# Designing a minibinder against glutamyl-tRNA amidotransferase

The target is glutamyl-tRNA amidotransferase from Pseudomonadota.

Target sequence: MSQELISSIQEEVKISLKSGDKFKASTLRLIVSELKLEEKNKSSELTNEESVTIMARMIKQRKDSITQFESANRLELAQKEKDEIGIIQTFLPEQISDSDLSSLIEEIIKEIGAESIKDMGKVMGALKPKIVGKADPGFASSIVKKLLS

Starting binder: MSLLERFVPRMRRLLREANGDGANFRAAVEDLGRRAEAFRIYKAQNPGAPDEEIIRKMFGRSAQ

In silico complex, binder last:
């Protein structure tokens, strides 16, 4: 449950401060703030799956920012985003690469016999349990939509 | 609904959660600053893009 995760992250803040890694401590504090915000919105503790979803969303936001910073040659800002992603990922399961995700989706489409957009719900229903915390569902749904078009 | 109305509520909530701890507040401000800078870059490069498209890209499927 989320209170155990938050306590673990707060312990990492203490460790980071003792080692002088203020950037890591700052990133960890941001994770705690995001989790606590969602606990307040829900009015209860988060499940592990909910906590992982929030942290995966934090990663996606940073990946999108990297695209913008690199396009504008703001490489110092892009690097800060990359460094934060590395820290957040330590609390998540290993992520599925874009190519592995595409292969998984193709396999599910084949197993279900999905042929068109009308089958999108069936494909997403089979896909979601396999990717929770390992891939962005929105990005995954865009791949499914592309393959079923 | 304006982009500020969608972006500001999340920013305000995050800052309020961090309130009462200066280090948490500073972390939240720095994070939101980079989100805002990425948004400004995207909008400058895509001047015809509707604000809803930019919010979805920068903040996932929903800005709420």
């Amino acid at each position: 449950m989320s209170q155990e995760l938050i306590s673990s992250i707060q312990e990492e803040v203490k460790i980071s401060l003792k080692s002088g890694d203020k950037f890591k401590a700052s990133t960890l504090r941001l994770i705690v703030s995001e989790l606590k915000l969602e606990e307040k919105n829900k009015s209860s503790e988060l499940t592990n799956e909910e906590s992982v979803t929030i942290m995966a969303r934090m990663i996606k936001q940073r990946k999108d920012s990297i695209t913008q910073f690199e396009s504008a040659n703001r490489l110092e800002l892009a690097q800060k985003e990359k460094d934060e992603i590395g820290i957040i990922q330590t609390f998540l399961p290993e992520q599925i690469s874009d190519s592995d995700l595409s292969s998984l989706i193709e396999e599910i489409i084949k197993e279900i016999g999905a042929e068109s957009i009308k089958d999108m719900g069936k494909v997403m229903g089979a896909l979601k349990p396999k990717i929770v915390g390992k891939a962005d569902p929105g990005f995954a749904s865009s791949i499914v939509k592309k393959l079923l078009s | 609904m304006s982009l500020l109305e969608r972006f500001v509520p999340r920013m305000r909530r995050l800052l309020r959660e961090a309130n009462g701890d200066g280090a948490n507040f500073r972390a939240a401000v720095e994070d939101l600053g980079r989100r805002a800078e990425a948004f400004r870059i995207y909008k400058a490069q895509n001047p015809g893009a509707p604000d809803e498209e930019i919010i979805r890209k920068m903040f996932g499927r929903s800005a709420q």

Every structure and every verdict on binding here is a computed prediction, not a measurement.

1. What do E30T in the binder's second helix and M58F in its third do together? The candidate ranks higher than the start and becomes the incumbent. F58 keeps methionine's packing against target D64 and Q68 and adds S65, while binder K57 gains a salt bridge to target D64. T30 makes no steady contact, so the ring is the likelier contributor, though neither mutation is tested alone.

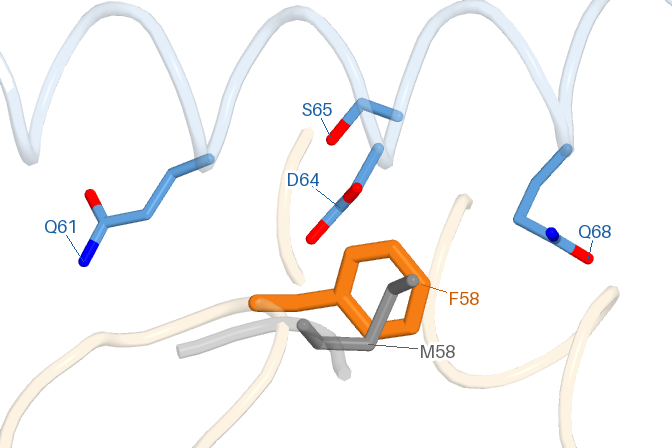
M58F beside target Q61, D64, S65 and Q68, with the old side chain gray, the new one orange and target residues blue. In every panel, a dashed line is a polar contact in that particular model; the text goes by what most predictions agree on, which may be fewer bonds.

2. How do R35W and E37I, both in the second helix, fare? Predicted binding is weaker. Binder R35 has a salt bridge to target E81 and a hydrogen bond to S65, whereas tryptophan finds no steady partner. I37 packs against target F69 and L77 but cannot replace glutamate's salt bridge to R74. The added packing apparently fails to repay the lost charge pairs.

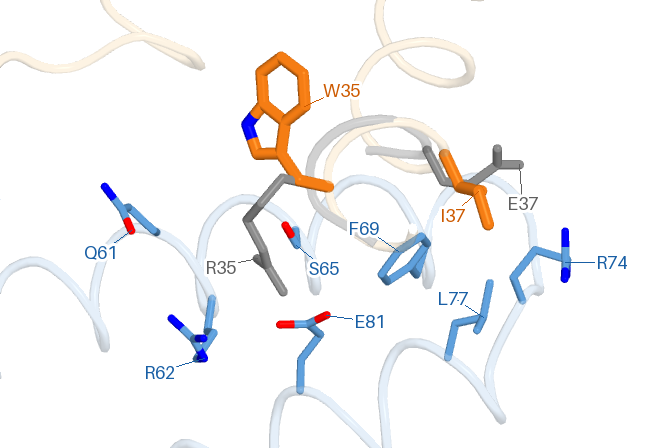
R35W and E37I near target S65, F69, R74, L77 and E81.

3. What about R35K, with L14K in the first helix? The ranking is essentially unchanged, and the incumbent stays. K35 keeps the positive charge but loses arginine's bonds to target S65 and E81. K14 trades packing on target S33 and L37 for a salt bridge to E34, so a gain may be offsetting a loss.

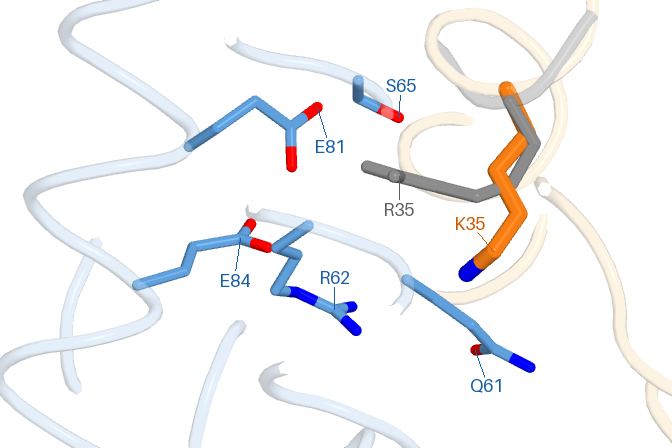
R35K near target R62, S65 and E81.

4. And if R35K comes with E37S instead? This candidate ranks worse. K35 again misses target S65 and E81, and S37 still touches target F69 but gives up the salt bridge to R74. This time no new charge pair compensates, which may explain the difference.

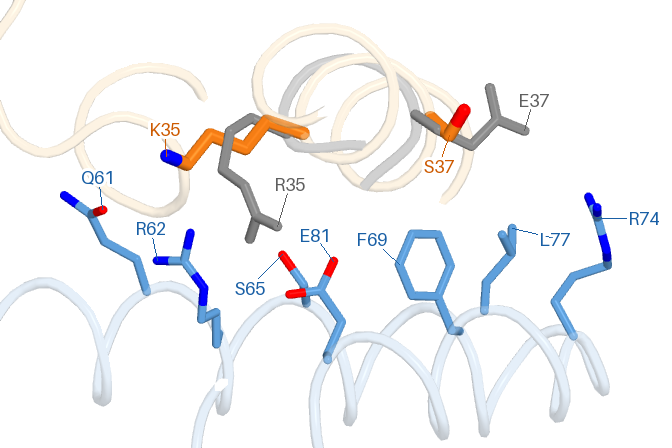
R35K and E37S near target S65, F69, R74 and E81.

5. What follows from L14T plus G60L, in the loop after the third helix? Predicted binding is stronger, and both mutations carry forward. Glycine only grazes target Q61, but L60 lies against target E34, I54, R57 and Q61, with a backbone hydrogen bond to R57. Leucine plausibly fills an unused surface. T14 keeps contact with target L37, and binder A18 and N19 join the interface, although binder R10 and E17 each lose a salt bridge.

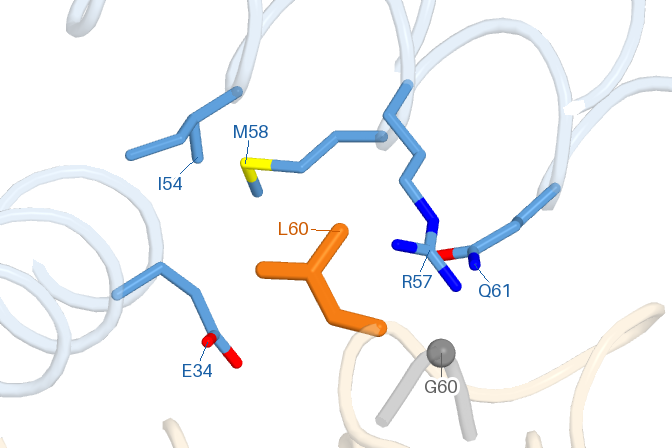
G60L among target E34, I54, R57, M58 and Q61.

6. Suppose F58I is combined with L60G? The candidate ranks far lower. Branched I58 only brushes the target where the ring rested on D64, S65 and Q68, and glycine gives up leucine's packing and backbone bond. Binder R10 and E17 regain their salt bridges, which suggests these count for less than the packing.

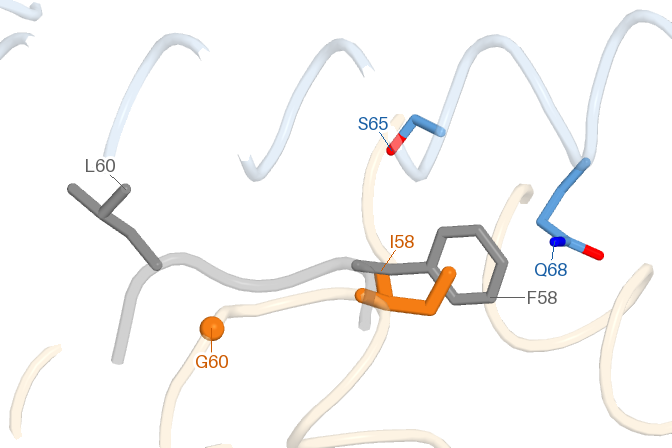
F58I and L60G near target S65 and Q68, with the old binder laid onto the new pose.

7. How does the binder respond to D31E, in the second helix, and F58N? Predicted binding is much weaker. The longer E31 retains aspartate's packing on target L30 and salt bridge to R62. Small, polar N58 replaces the ring's packing with a backbone hydrogen bond to target Q61, and binder F59 and L60 lose their backbone bonds to target R57. The visible damage points toward position 58.

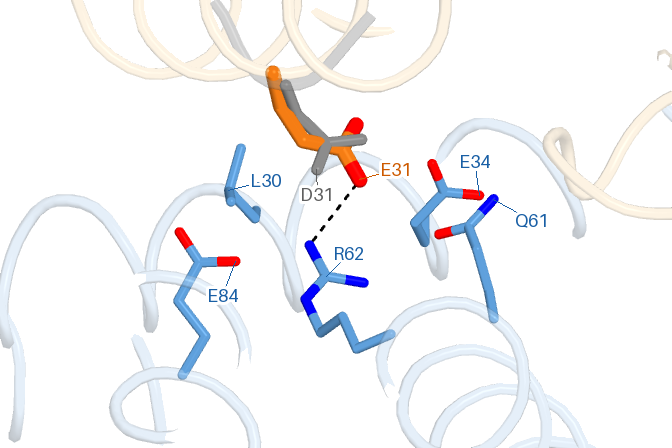
D31E near target L30, E34, R62 and E84.

8. What happens when D31N and R35F remove two charges? The candidate ranks far worse. N31 holds target R62 by a hydrogen bond in place of a salt bridge. F35 packs against target Q61, R62 and S65 but cannot pair with E81, and the binder's loop loses backbone bonds. Both mutations remove like-charge neighbors, yet the original attractions seem to matter more.

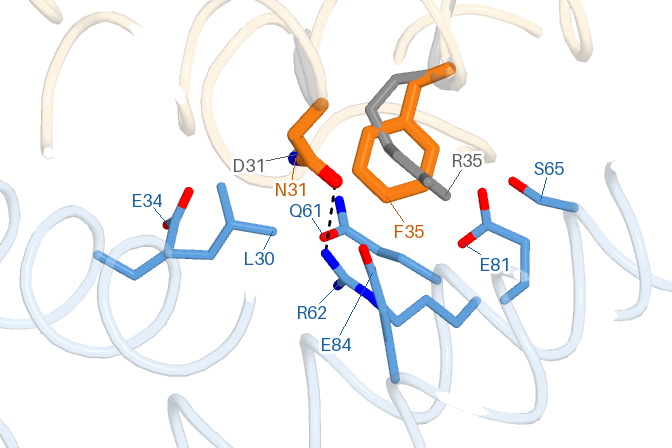
D31N and R35F near target L30, R62, S65 and E81.

9. Where does I41Y, in the second helix, lead when joined by F58N? It leads to a much lower ranking. Y41 keeps target F69 and A72, loses Q68 and gains a hydrogen bond to R74. N58 hardly reaches the target, and binder K57 loses target D64. Since F58N also accompanies a large drop in candidate 7, tyrosine may not be the cause.

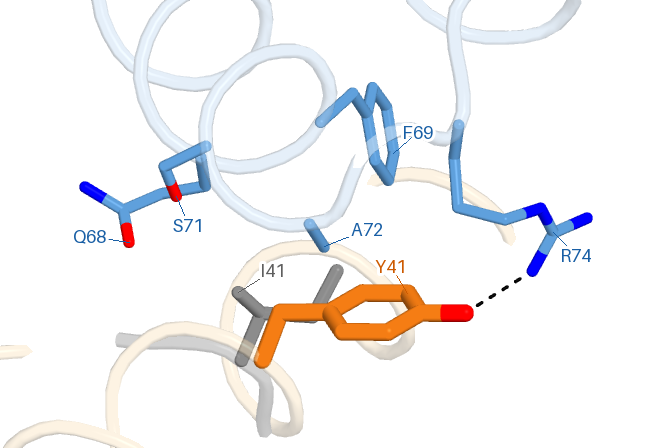
I41Y near target Q68, F69, A72 and R74.

10. What comes of R35V together with R61E in the loop? Predicted binding falls steeply. Binder R61 forms salt bridges with target E34 and E38, whereas glutamate makes no steady contact and is presumably repelled by those acids. Short, nonpolar V35 likewise loses arginine's partners, so either mutation could be costly.

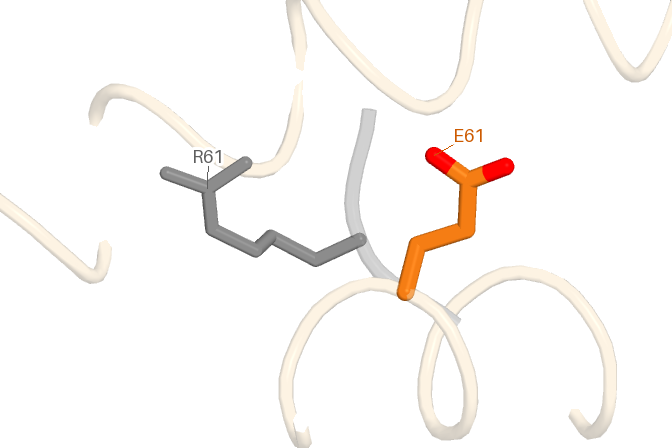
R61E, with the old binder laid onto the new pose and no target residue close enough to draw.

11. How does E37R fare alongside L60M? The pair ranks far lower. The binder has no reliable placement, so new contacts cannot be read. Arginine would put a positive charge where glutamate pairs with target R74, a plausible repulsion, but methionine's share is unknown.

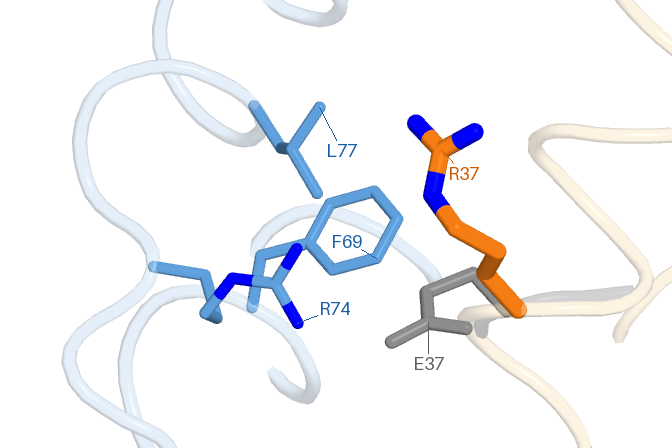
E37R near target F69, R74 and L77, laid onto the earlier design's pose.

12. What if D31E is paired with E37Y? Predicted binding is far weaker, and again the docking is uncertain. Tyrosine lacks the charge that pairs with target R74, and the longer E31 may fit less well beside target R62. The prediction cannot separate the two.

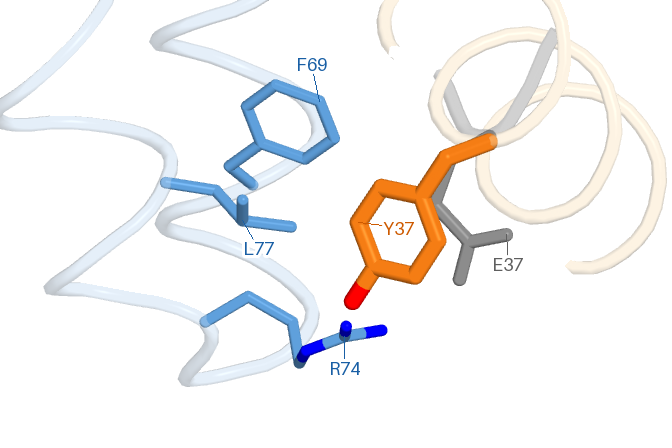
E37Y near target F69, R74 and L77, laid onto the earlier design's pose.

13. What is the effect of R35M and A38Q, one helical turn apart? The candidate ranks much worse, with no dependable binding position. Methionine has no charge to offer target E81. Binder A38 sits against target S65 and F69, where a glutamine may be too large.

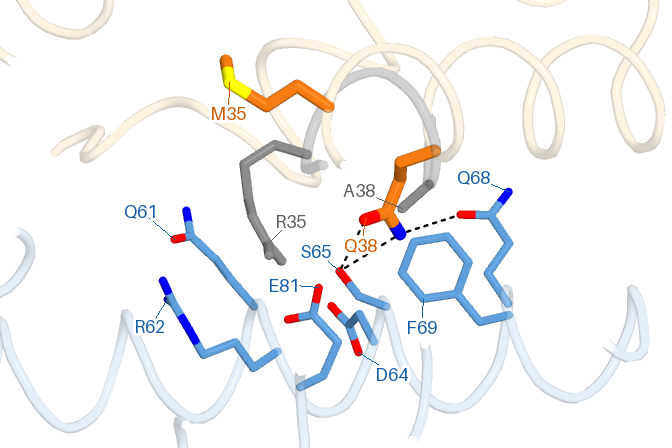
R35M and A38Q near target S65, F69 and E81.

14. How do L15Q in the first helix and L60E compare with the incumbent? They rank about level, and neither is kept. E60 loses leucine's packing but makes backbone hydrogen bonds to target R57 and Q61. Where L15 only skims the target, Q15 hydrogen-bonds to E34 and packs on L37. That gain, or the retained backbone bonding, may cushion the loss.

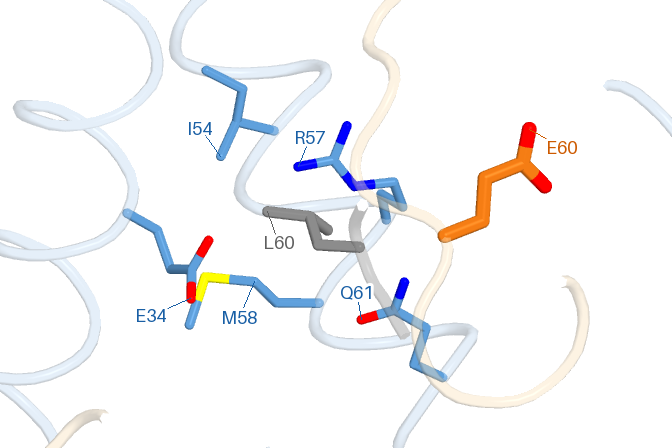
L60E near target E34, I54, R57 and Q61.

15. What do A27Y and R35L make of the second helix? Predicted binding is much weaker. Y27 extends alanine's contact from target S26 to R29, but L35 scarcely touches target S65 and offers E81 nothing. The loop's backbone bonds to target R57 also vanish. Losing the charge at binder position 35 is again a suspect.

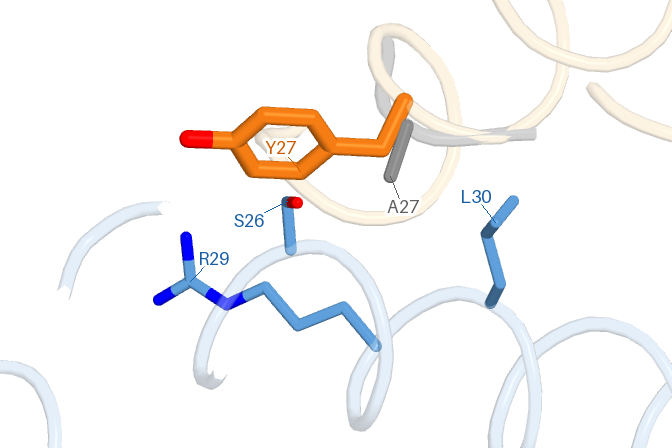
A27Y beside target S26, R29 and L30.

16. What about I41P with F59L in the loop? The ranking drops sharply, and the binder cannot be placed with confidence. Proline lacks the backbone NH a helix needs, and may distort the stretch where I41 packs against target Q68, F69 and A72. F59 bonds to the target through backbone atoms, so leucine's effect is unclear.

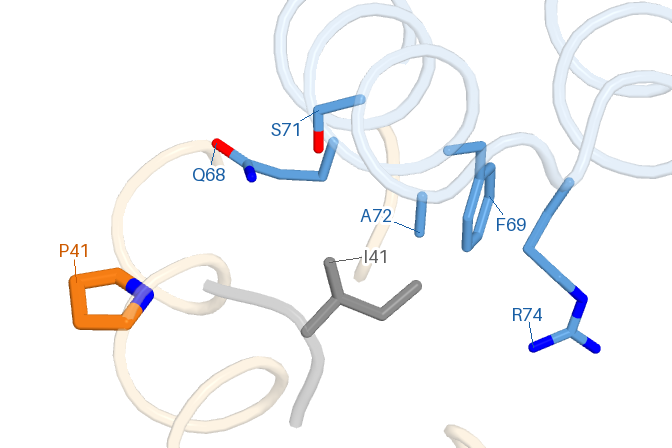
I41P near target Q68, F69 and A72, laid onto the earlier design's pose.

17. How does T14K do with N24F, early in the second helix? This candidate ranks better and takes over as the incumbent. F24 keeps asparagine's contact with target R29, adds packing on V32 and makes a backbone hydrogen bond to S33. K14, like threonine, rests on target L37, now joined by binder L15. The ring's wider nonpolar contact is a plausible reason, though it is not tested alone.

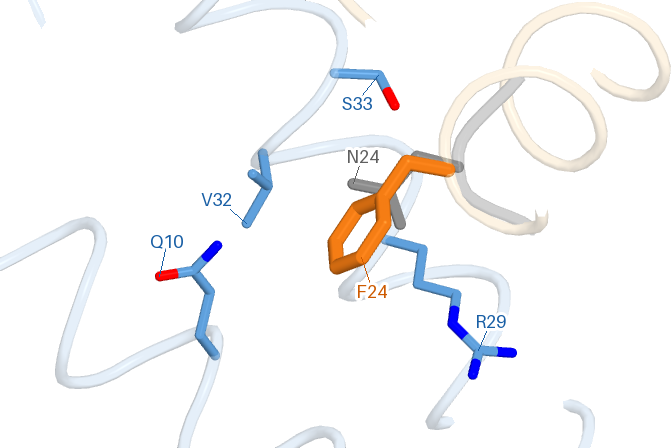
N24F near target Q10, R29, V32 and S33.

18. What do two loop tyrosines, F59Y and L60Y, bring? Predicted binding is weaker. Y59 preserves the backbone bond to target Q61. Y60 still packs on target R57 and Q61 but loses E34, I54, M58 and its backbone bonds, suggesting that the ring fits this site less well than leucine.

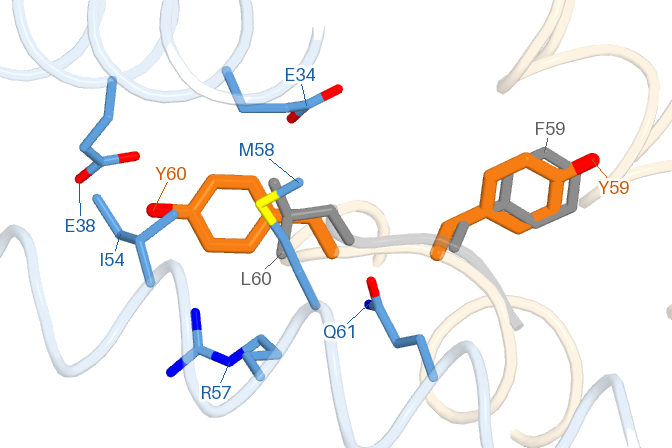
F59Y and L60Y near target E34, I54, R57, M58 and Q61.

19. And what of D31Q with R35Y? The candidate ranks far lower and has no trustworthy pose. As in candidate 8, the charges that pair with target R62 and E81 are both removed, and polar replacements apparently cannot stand in.

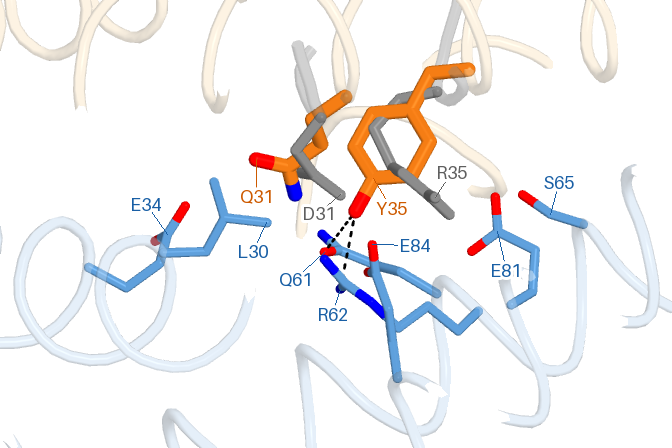
D31Q and R35Y near target L30, R62, S65 and E81.

The best design is candidate 17, which ranks far higher than the start and has a confidently predicted interface. It carries L14K (by way of threonine), N24F, E30T, M58F and G60L.

Final binder: MSLLERFVPRMRRKLREANGDGAFFRAAVTDLGRRAEAFRIYKAQNPGAPDEEIIRKFFLRSAQ

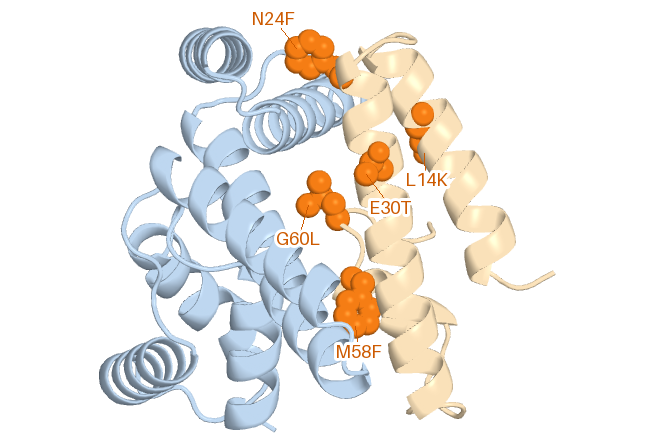
The final complex, with the target pale blue, the binder pale orange and side chains that differ from the start as orange spheres.

What does this target want? Because mutations come in pairs, each preference is an inference. The predictions favor matched charges: binder D31 against target R62, binder R34 and R35 against target E81 (R34 also reaches E84), binder E37 against target R74, and binder R61 against target E34 and E38.

Around these, they favor well-fitted nonpolar side chains: binder F24 on target R29 and V32, binder F58 on target D64, S65 and Q68, and binder L60 on target I54 and its neighbors, with the loop's backbone bonded to target R57 and Q61. A small A38 and a helix-compatible I41 in the binder cover target F69. Binder position 14 is more tolerant.

The predictions argue against uncharged residues at binder positions 31, 35 and 37, reversed charges at 37 or 61, replacing the ring at 58 with something smaller, glycine or tyrosine at 60, and proline within the second helix.